A tyrosine on one strand of the target, next to a phenylalanine, lends an aromatic surface to a site built from strands, loops and a short helical stretch. The target is an Imm1 family immunity protein from Jatrophihabitans sp., possibly a single domain of it, and the binder is a 71-residue minibinder.

Target sequence: MRFRYFDPLQQEIVEGELVDSDQVVELVGVVTGLRADCSPALEFADLDGSSLVLGIAHDRAVVLWTTADGTTRHSVGAHADRITFDYFGACTQVPGHYSVPLADAVDAAGGYVDAVSSGAALVGVGGRAARPSLPLALD

Starting binder: RRLRGGRLRITLEVDDERIDSIVYLDDNGIYRIEPLEPTPFSDIAVRAVDDDTLNVLVFGDDDLYRFRVDI

Backbone model:
């Protein structure tokens, strides 16, 4: 599986490969260490065209999940204030209720990576990321 | 739509809103997008997918919109 993020110091996209979910935590530390007030978003991408992007803002994150058919969904939380992260070269403002606690977003990304590596279905990748932004109908 | 002088004007239709924007390459070769007028959306972002294709994201209050733009 491949990862990508924008390096604001070199002004270029960094890409590489990862093989397990333990490397997700390492990459989170890398991008937050590059710039804390507007951390580079992390993308994890599969060959089937699906991807998961983490937009990290301190102790919260947004999960953007694109399925192989091109449909993109966002995580849903209860936070009200907008959050900011660097979306591949530009600090981008996102509604606060997209965001969840960082640990939950990291777990969702780890689950995506593990599912892709094992060939398992992506059902339930980050519970909120796997649900449409429909209020109580899914609960 | 074709970049003219390094700039491309695009129009995105999101629900009942029409977003006219300029897409350009900055000095570092990174794509930027700027709406021509204020929008009701939280933000708009752009990213190159390949040499000929951009993805544009519009971050709405409830919904996220994704557009593929050929250049």
């Amino acid at each position: 599986m491949r990862f990508r993020y924008f390096d604001p110091l070199q002004q270029e996209i960094v890409e590489g490969e990862l093989v397990d979910s333990d490397q997700v935590v390492e990459l989170v530390g890398v991008v937050t260490g590059l710039r804390a007030d507007c951390s580079p978003a992390l993308e994890f991408a599969d060959l089937d065209g699906s991807s998961l992007v983490l937009g990290i803002a301190h102790d919260r994150a947004v999960v953007l999940w694109t399925t192989a058919d091109g449909t993109t969904r966002h995580s849903v939380g209860a936070h009200a204030d907008r959050i900011t992260f660097d979306y591949f070269g530009a600090c981008t403002q996102v509604p606060g209720h997209y965001s969840v606690p960082l640990a939950d977003a990291v777990d969702a990304a780890g689950g995506y990576v593990d599912a892709v590596s094992s060939g398992a279905a992506l059902v339930g990748v980050g519970g909120r990321a796997a649900r449409p932004s429909l209020p109580l109908a899914l609960d | 739509r074709r970049l003219r002088g390094g700039r491309l004007r695009i129009t995105l239709e999101v629900d009942d809103e029409r977003i006219d924007s300029i897409v350009y390459l900055d000095d570092n070769g990174i794509y930027r997008i700027e709406p021509l007028e204020p929008t009701p959306f939280s933000d708009i972002a752009v990213r190159a997918v390949d040499d000929d294709t951009l993805n544009v994201l519009v971050f709405g209050d409830d919904d996220l919109y994704r557009f593929r733009v050929d250049i």

All structures and changes in binding here come from computation, not experiment. Each round mutates the reference, the best design so far. Mutated residues always belong to the binder, and the partners they contact belong to the target.

## Round 1: R47Y/L64E

R47 forms a salt bridge with E43 and lies against Y87 and F88, close to the like-charged R4. Binder L64 rests on T72. Predicted affinity falls sharply, and no reliable pose emerges. Tyrosine cannot keep the salt bridge, and glutamate puts a charge at a packing position, so either could be responsible.

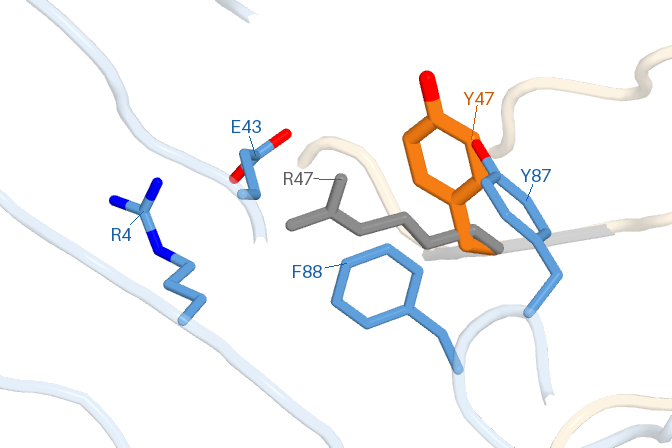
R47Y laid onto the reference pose near R4, E43, Y87 and F88, with the old side chain gray, the new one orange and target residues blue. These views use one predicted model apiece and draw its polar contacts as dashes; the description keeps to bonds found in a majority of the models.

## Round 2: I22V/R66H

I22 has no lasting target contact, while R66 lies on T72 and hydrogen-bonds to the G70 backbone. Predicted affinity holds about level. H66 keeps both interactions and adds a hydrogen bond to T72, suggesting that arginine is not essential here. Neither mutation is kept.

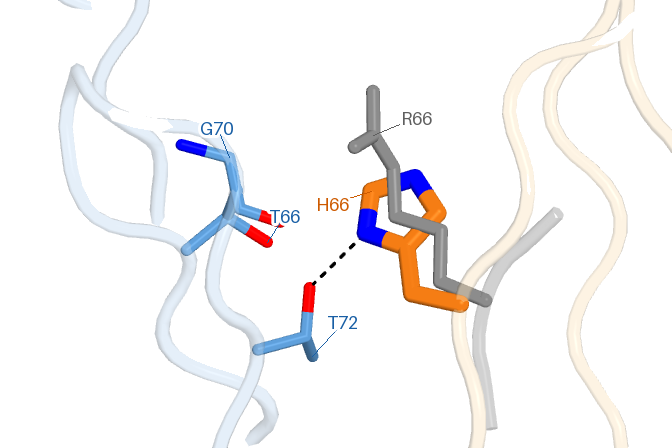
R66H beside target T66, G70 and T72.

## Round 3: I30L/D43H/A45Q/L64K

I30 touches F6, A45 touches Y87, and binder L64 touches T72. D43 sits against T92 and Q93, hydrogen-bonding to the Q93 backbone. The variant badly underperforms in silico, and its placement is uncertain. Larger side chains at 43 and 45 may crowd the target's strand.

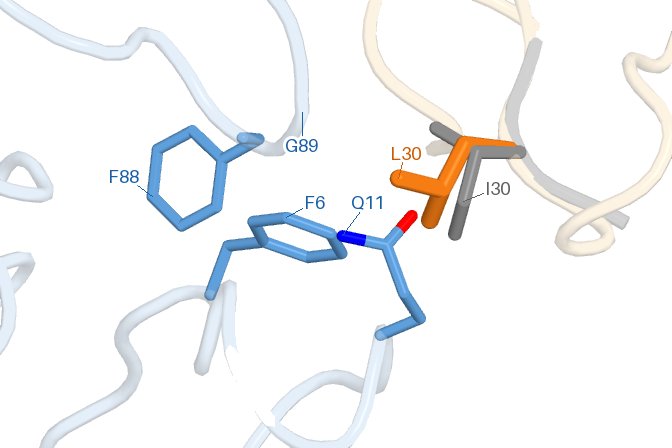
I30L overlaid on the reference pose, with F6, Q11, F88 and G89.

## Round 4: L8I/D43V/G60L/I71L

L8 and I71 make no steady contact. D43 holds Q93, and the backbone of loop residue G60 hydrogen-bonds to Y98. Predicted affinity falls steeply, leaving no trustworthy pose. Valine lacks aspartate's polar group, and leucine may resist a loop shape that glycine adopts easily.

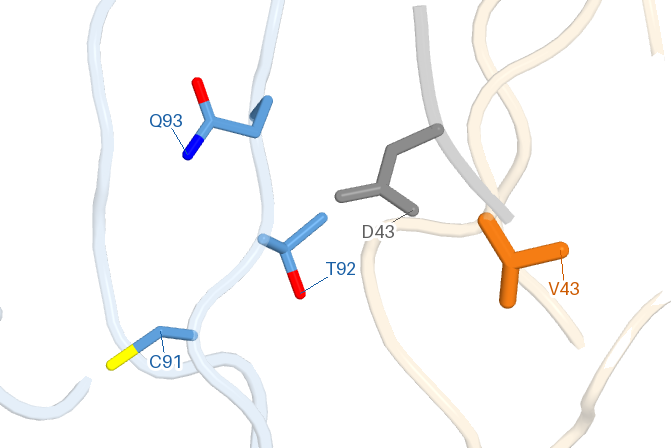
D43V overlaid on the reference pose, near C91, T92 and Q93.

## Round 5: L8R/E13R/E37R/D43R

Of the replaced residues, only D43 consistently meets the target, at T92 and Q93. This design underperforms by a wide margin in silico and has no dependable pose. Losing D43 is a plausible cause, though the large swing toward positive charge could also matter.

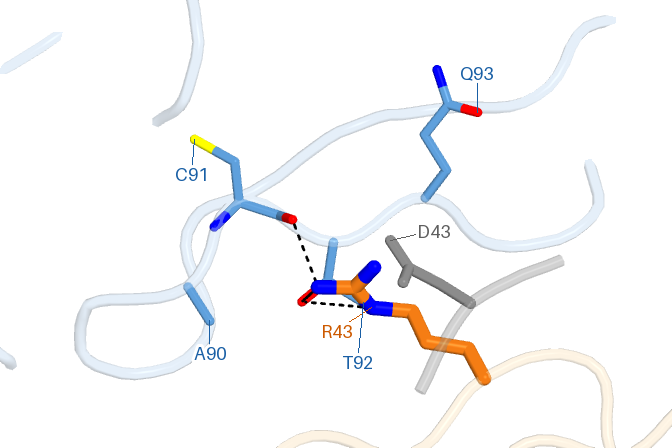
D43R with target A90, C91, T92 and Q93.

## Round 6: R32E/V46P/R47Y/F59I

R32 hydrogen-bonds to the G89 backbone, V46 grazes Y87, and R47 pairs with E43. F59 nestles among target L64, T92, V94 and Y98. A large fall in predicted affinity follows, with the pose unresolved. Both arginines' polar interactions are at risk, and proline may disrupt the strand carrying position 47.

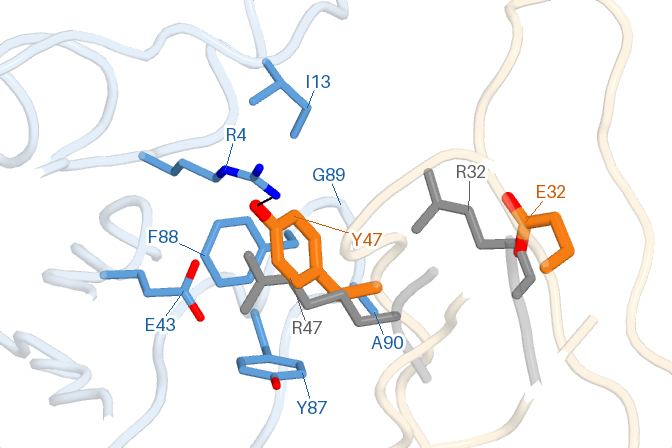
R47Y and R32E near R4, E43, Y87, F88 and G89.

## Round 7: R32I/R47K/F59Y/D62E

R32 bonds to G89, R47 to E43, and the D62 backbone to H74, while F59 occupies its largely nonpolar patch. The variant underperforms heavily in silico, with no convincing pose. Isoleucine cannot donate arginine's hydrogen bond, and tyrosine may bury a hydroxyl, but no single cause can be separated.

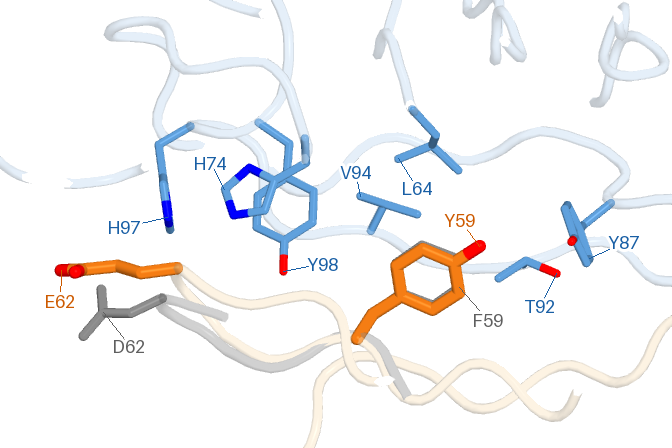
F59Y and D62E overlaid on the reference pose, with target L64, H74, V94 and Y98.

## Round 8: S42Y/D43I/G60Y/D62E

S42 touches P95 and, like D43, hydrogen-bonds to the Q93 backbone. G60 and D62 reach Y98 and H74 through their backbones. Predicted affinity falls far below the reference, and the binder finds no clear position. The added bulk may disturb both the strand and the loop.

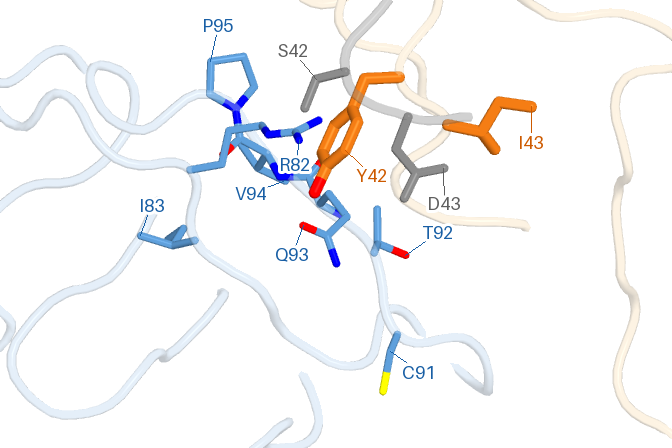
S42Y and D43I overlaid on the reference pose, near R82, T92, Q93 and P95.

## Round 9: F59L/G60D/D61E/L64M

F59 sits by V94, the G60 and D61 backbones bond to Y98 and H97, and binder L64 touches T72. In silico, the result greatly underperforms and yields no reliable complex. Leucine may underfill the ring's space, while losing glycine could reshape the loop.

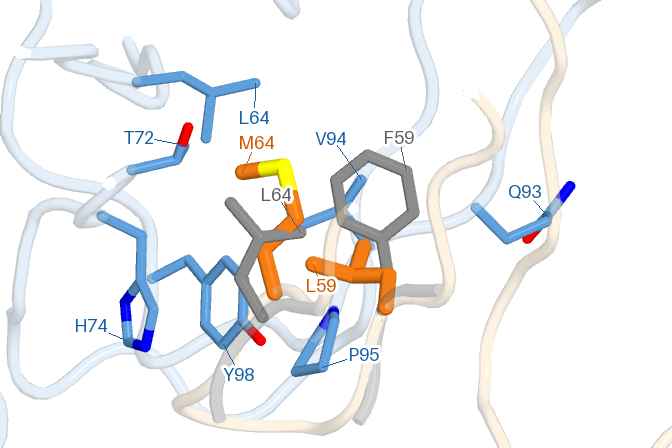
L64M and F59L overlaid on the reference pose, with target L64, T72, H74, V94 and Y98.

## Round 10: I22V/D70R

Both I22 and D70 lie on binder strands without steady target contacts. Predicted affinity rises, and this design becomes the reference. Neither new residue engages the target, so the contacts do not explain the gain. I22V also appeared in the level result of round 2, which hints at D70R without isolating it. Binder L64 now touches H74 instead of T72.

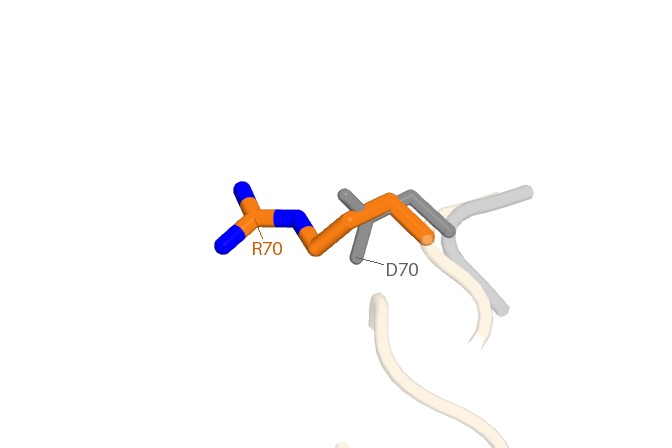
D70R, with no target residue close enough to draw.

## Round 11: D43E/A45I/F59L/D61Y

D43 meets T92 and Q93, A45 meets Y87, F59 meets the patch around V94, and the D61 backbone meets H97. The variant substantially underperforms the new reference in silico, without a credible pose. Glutamate preserves the charge at 43 but may reach too far, and the other mutations could equally spoil the fit.

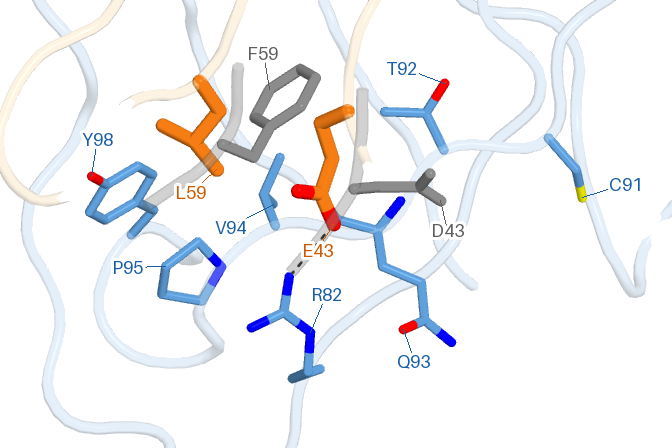
F59L and D43E near T92, Q93, V94 and Y98.

## Round 12: G6R/N28D/G60L/R66E

Binder G6 has no steady partner. N28 hydrogen-bonds to Q11, G60 to Y98 and R66 to the G70 backbone. Predicted affinity falls a long way, and no pose is well supported. Glutamate cannot donate to a backbone carbonyl, and the loop again loses its flexible glycine, so several causes are possible.

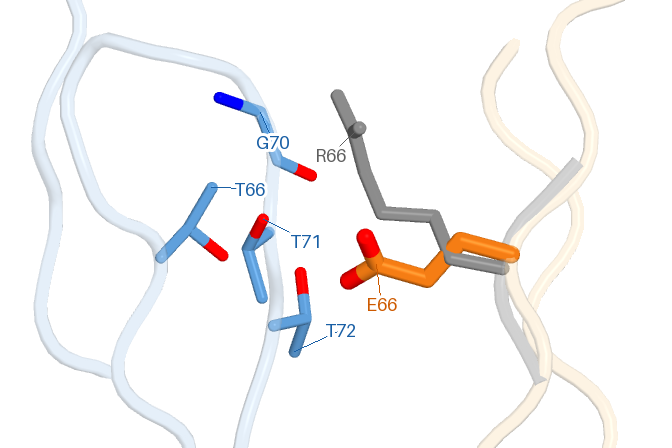
R66E overlaid on the reference pose, beside T66, G70, T71 and T72.

## Round 13: D16G/L64W

D16 is a loop residue with no regular target contact, and binder L64 leans on H74. Predicted affinity is essentially unchanged, so the reference stays. W64 spreads across target L64, T72, R73, H74 and Y98. Its backbone hydrogen-bonds to T72 and Y98, and its side chain to the R73 backbone. However, N28 loses Q11 and F59 loses Y98, which may cancel the benefit.

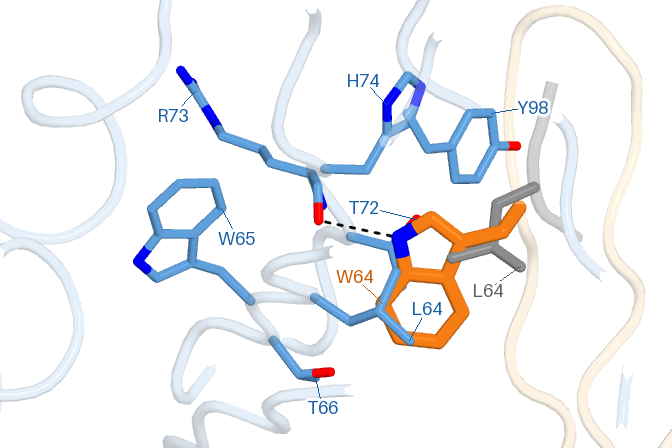
L64W among target L64, T72, R73, H74 and Y98.

## Round 14: L64W/R66H

Binder L64 touches H74, while R66 lies against G70 and bonds to its backbone. The pair neither outperforms nor underperforms in silico and is set aside. In a shifted pose, W64 covers much the same surface as in round 13, plus W65, and H66 touches and hydrogen-bonds to T66. N28 again leaves Q11 and F59 leaves Y98, suggesting another even trade.

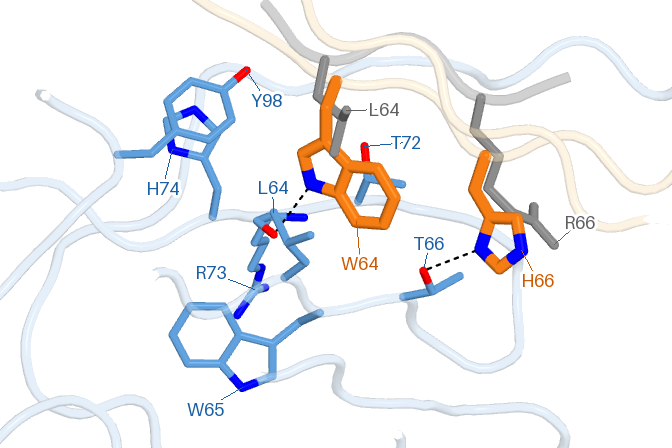
L64W and R66H near T66, T72, R73, H74 and Y98.

## Round 15: A45K/R47N/D61S/R66S

A45 touches Y87, R47 pairs with E43, the D61 backbone bonds to H97, and R66 bonds to G70. Predicted affinity falls markedly. The pose shifts, with K45 lying along Y87, A90 and T92, and S42 leaving P95. S61 and S66 keep the old hydrogen bonds, and S66 adds one to T72. N47 still touches Y87 and F88 but loses the salt bridge, a plausible contributor to the decline.

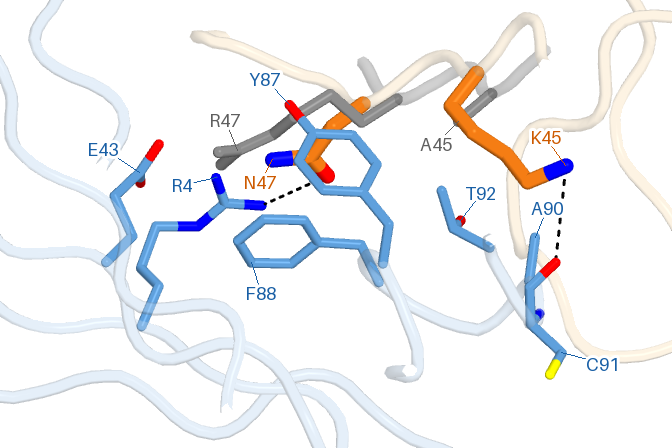
R47N and A45K with E43, Y87, F88, A90 and T92.

## Round 16: D43V/D63E

D43 lies against T92 and bonds to Q93, and the D63 backbone bonds to Y98. The design underperforms severely in silico, with no settled pose. Glutamate could in principle keep a backbone interaction at 63, so suspicion leans toward D43V.

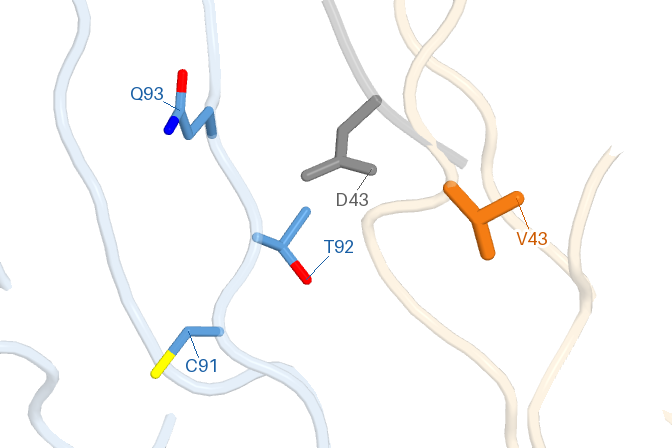
D43V overlaid on the reference pose, beside C91, T92 and Q93.

## Round 17: N28D/S42H/D43V/L57H

N28 bonds to Q11, S42 and D43 bond to the Q93 backbone, and L57 rests on Y87. Predicted affinity falls drastically, and the complex cannot be placed reliably. D43 is lost again, and a polar histidine may suit the Y87 ring less well than leucine.

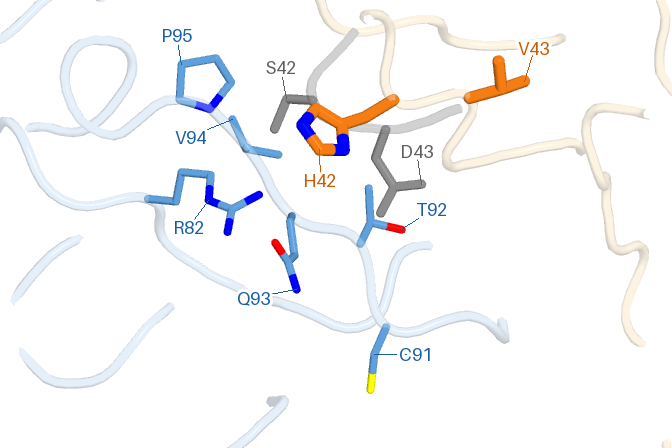
S42H and D43V overlaid on the reference pose, near R82, T92, Q93 and P95.

## Round 18: R32L/A45F/V46E/F59L

R32 bonds to G89, A45 sits on Y87 with V46 just brushing it, and F59 fills the patch by V94. In silico, the variant trails far behind the reference and lacks a believable pose. Phenylalanine may crowd Y87, while the leucines give up a hydrogen-bond donor and an aromatic ring.

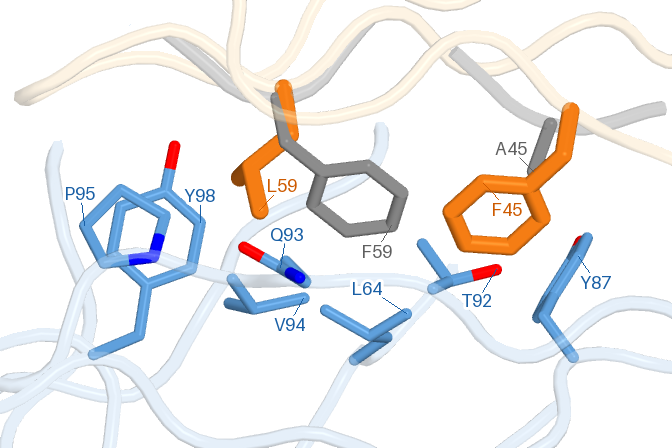
F59L and A45F overlaid on the reference pose, with target L64, Y87, V94 and Y98.

## Round 19: D16G/S42V/T53L/L64W

D16 and T53 have no steady partners. S42 touches P95 and bonds to the Q93 backbone, and binder L64 touches H74. The variant outperforms the reference in silico and replaces it.

The pose shifts, and V42 exchanges serine's hydrogen bond for packing against R82, Q93, V94 and P95. W64 covers target L64, T72, R73, H74 and Y98, with hydrogen bonds to T72 and R73. F59 loses Y98, and R66 loses its bond to G70. Since D16G/L64W alone changed little, S42V or T53L probably tips the balance. Valine's new packing makes it the likelier candidate, though the two are not separated.

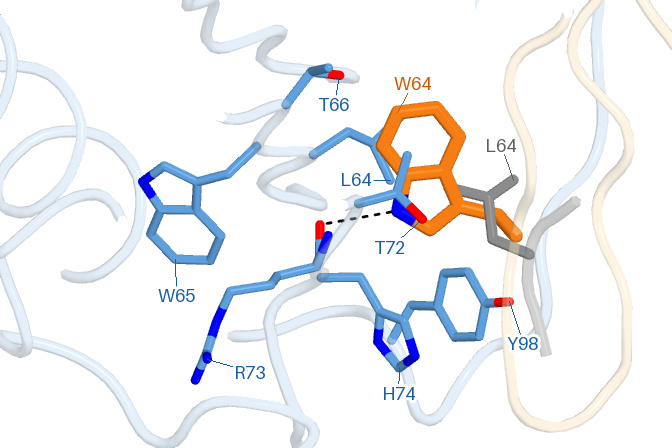
L64W against target L64, T72, R73, H74 and Y98.

## What the predictions favor

The best design is that of round 19, carrying D16G/I22V/S42V/T53L/L64W/D70R. It far outperforms the start in silico, and its interface is predicted with confidence.

Final binder: RRLRGGRLRITLEVDGERIDSVVYLDDNGIYRIEPLEPTPFVDIAVRAVDDDLLNVLVFGDDDWYRFRVRI

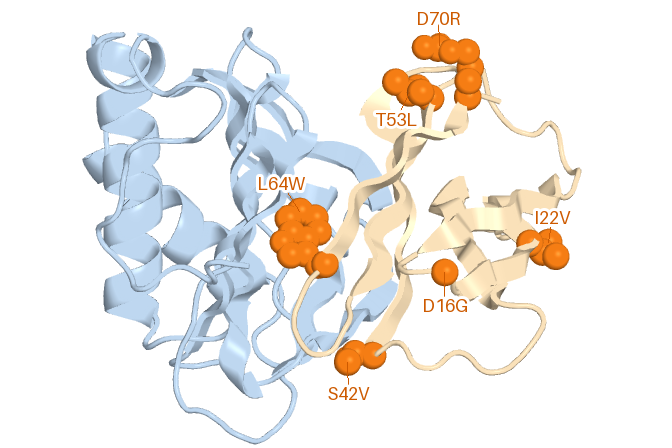
The final complex, with the target pale blue, the binder pale orange and side chains that differ from the start as orange spheres.

The predictions favor a short acidic side chain at binder 43, against target T92 and Q93, and an arginine at 47 that pairs with E43 while lying on Y87 and F88. They favor phenylalanine at 59 for target L64, T92 and V94, and glycine at 60, opening a loop whose backbone bonds to Y98, H97 and H74. Every variant replacing any of these scores far lower, though always with other mutations present.

Around this core, small A45 and nonpolar L57 meet the target's Y87, I30 covers F6, and R32 bonds to the G89 backbone. Position 42 accepts a compact hydrophobic residue, 64 has room for tryptophan, and 66 tolerates histidine. The predictions argue against bulk at 42, 45 or 60, charge at 64, and changing several core residues at once. Extra contacts alone do not ensure higher predicted affinity, since others can be lost in exchange.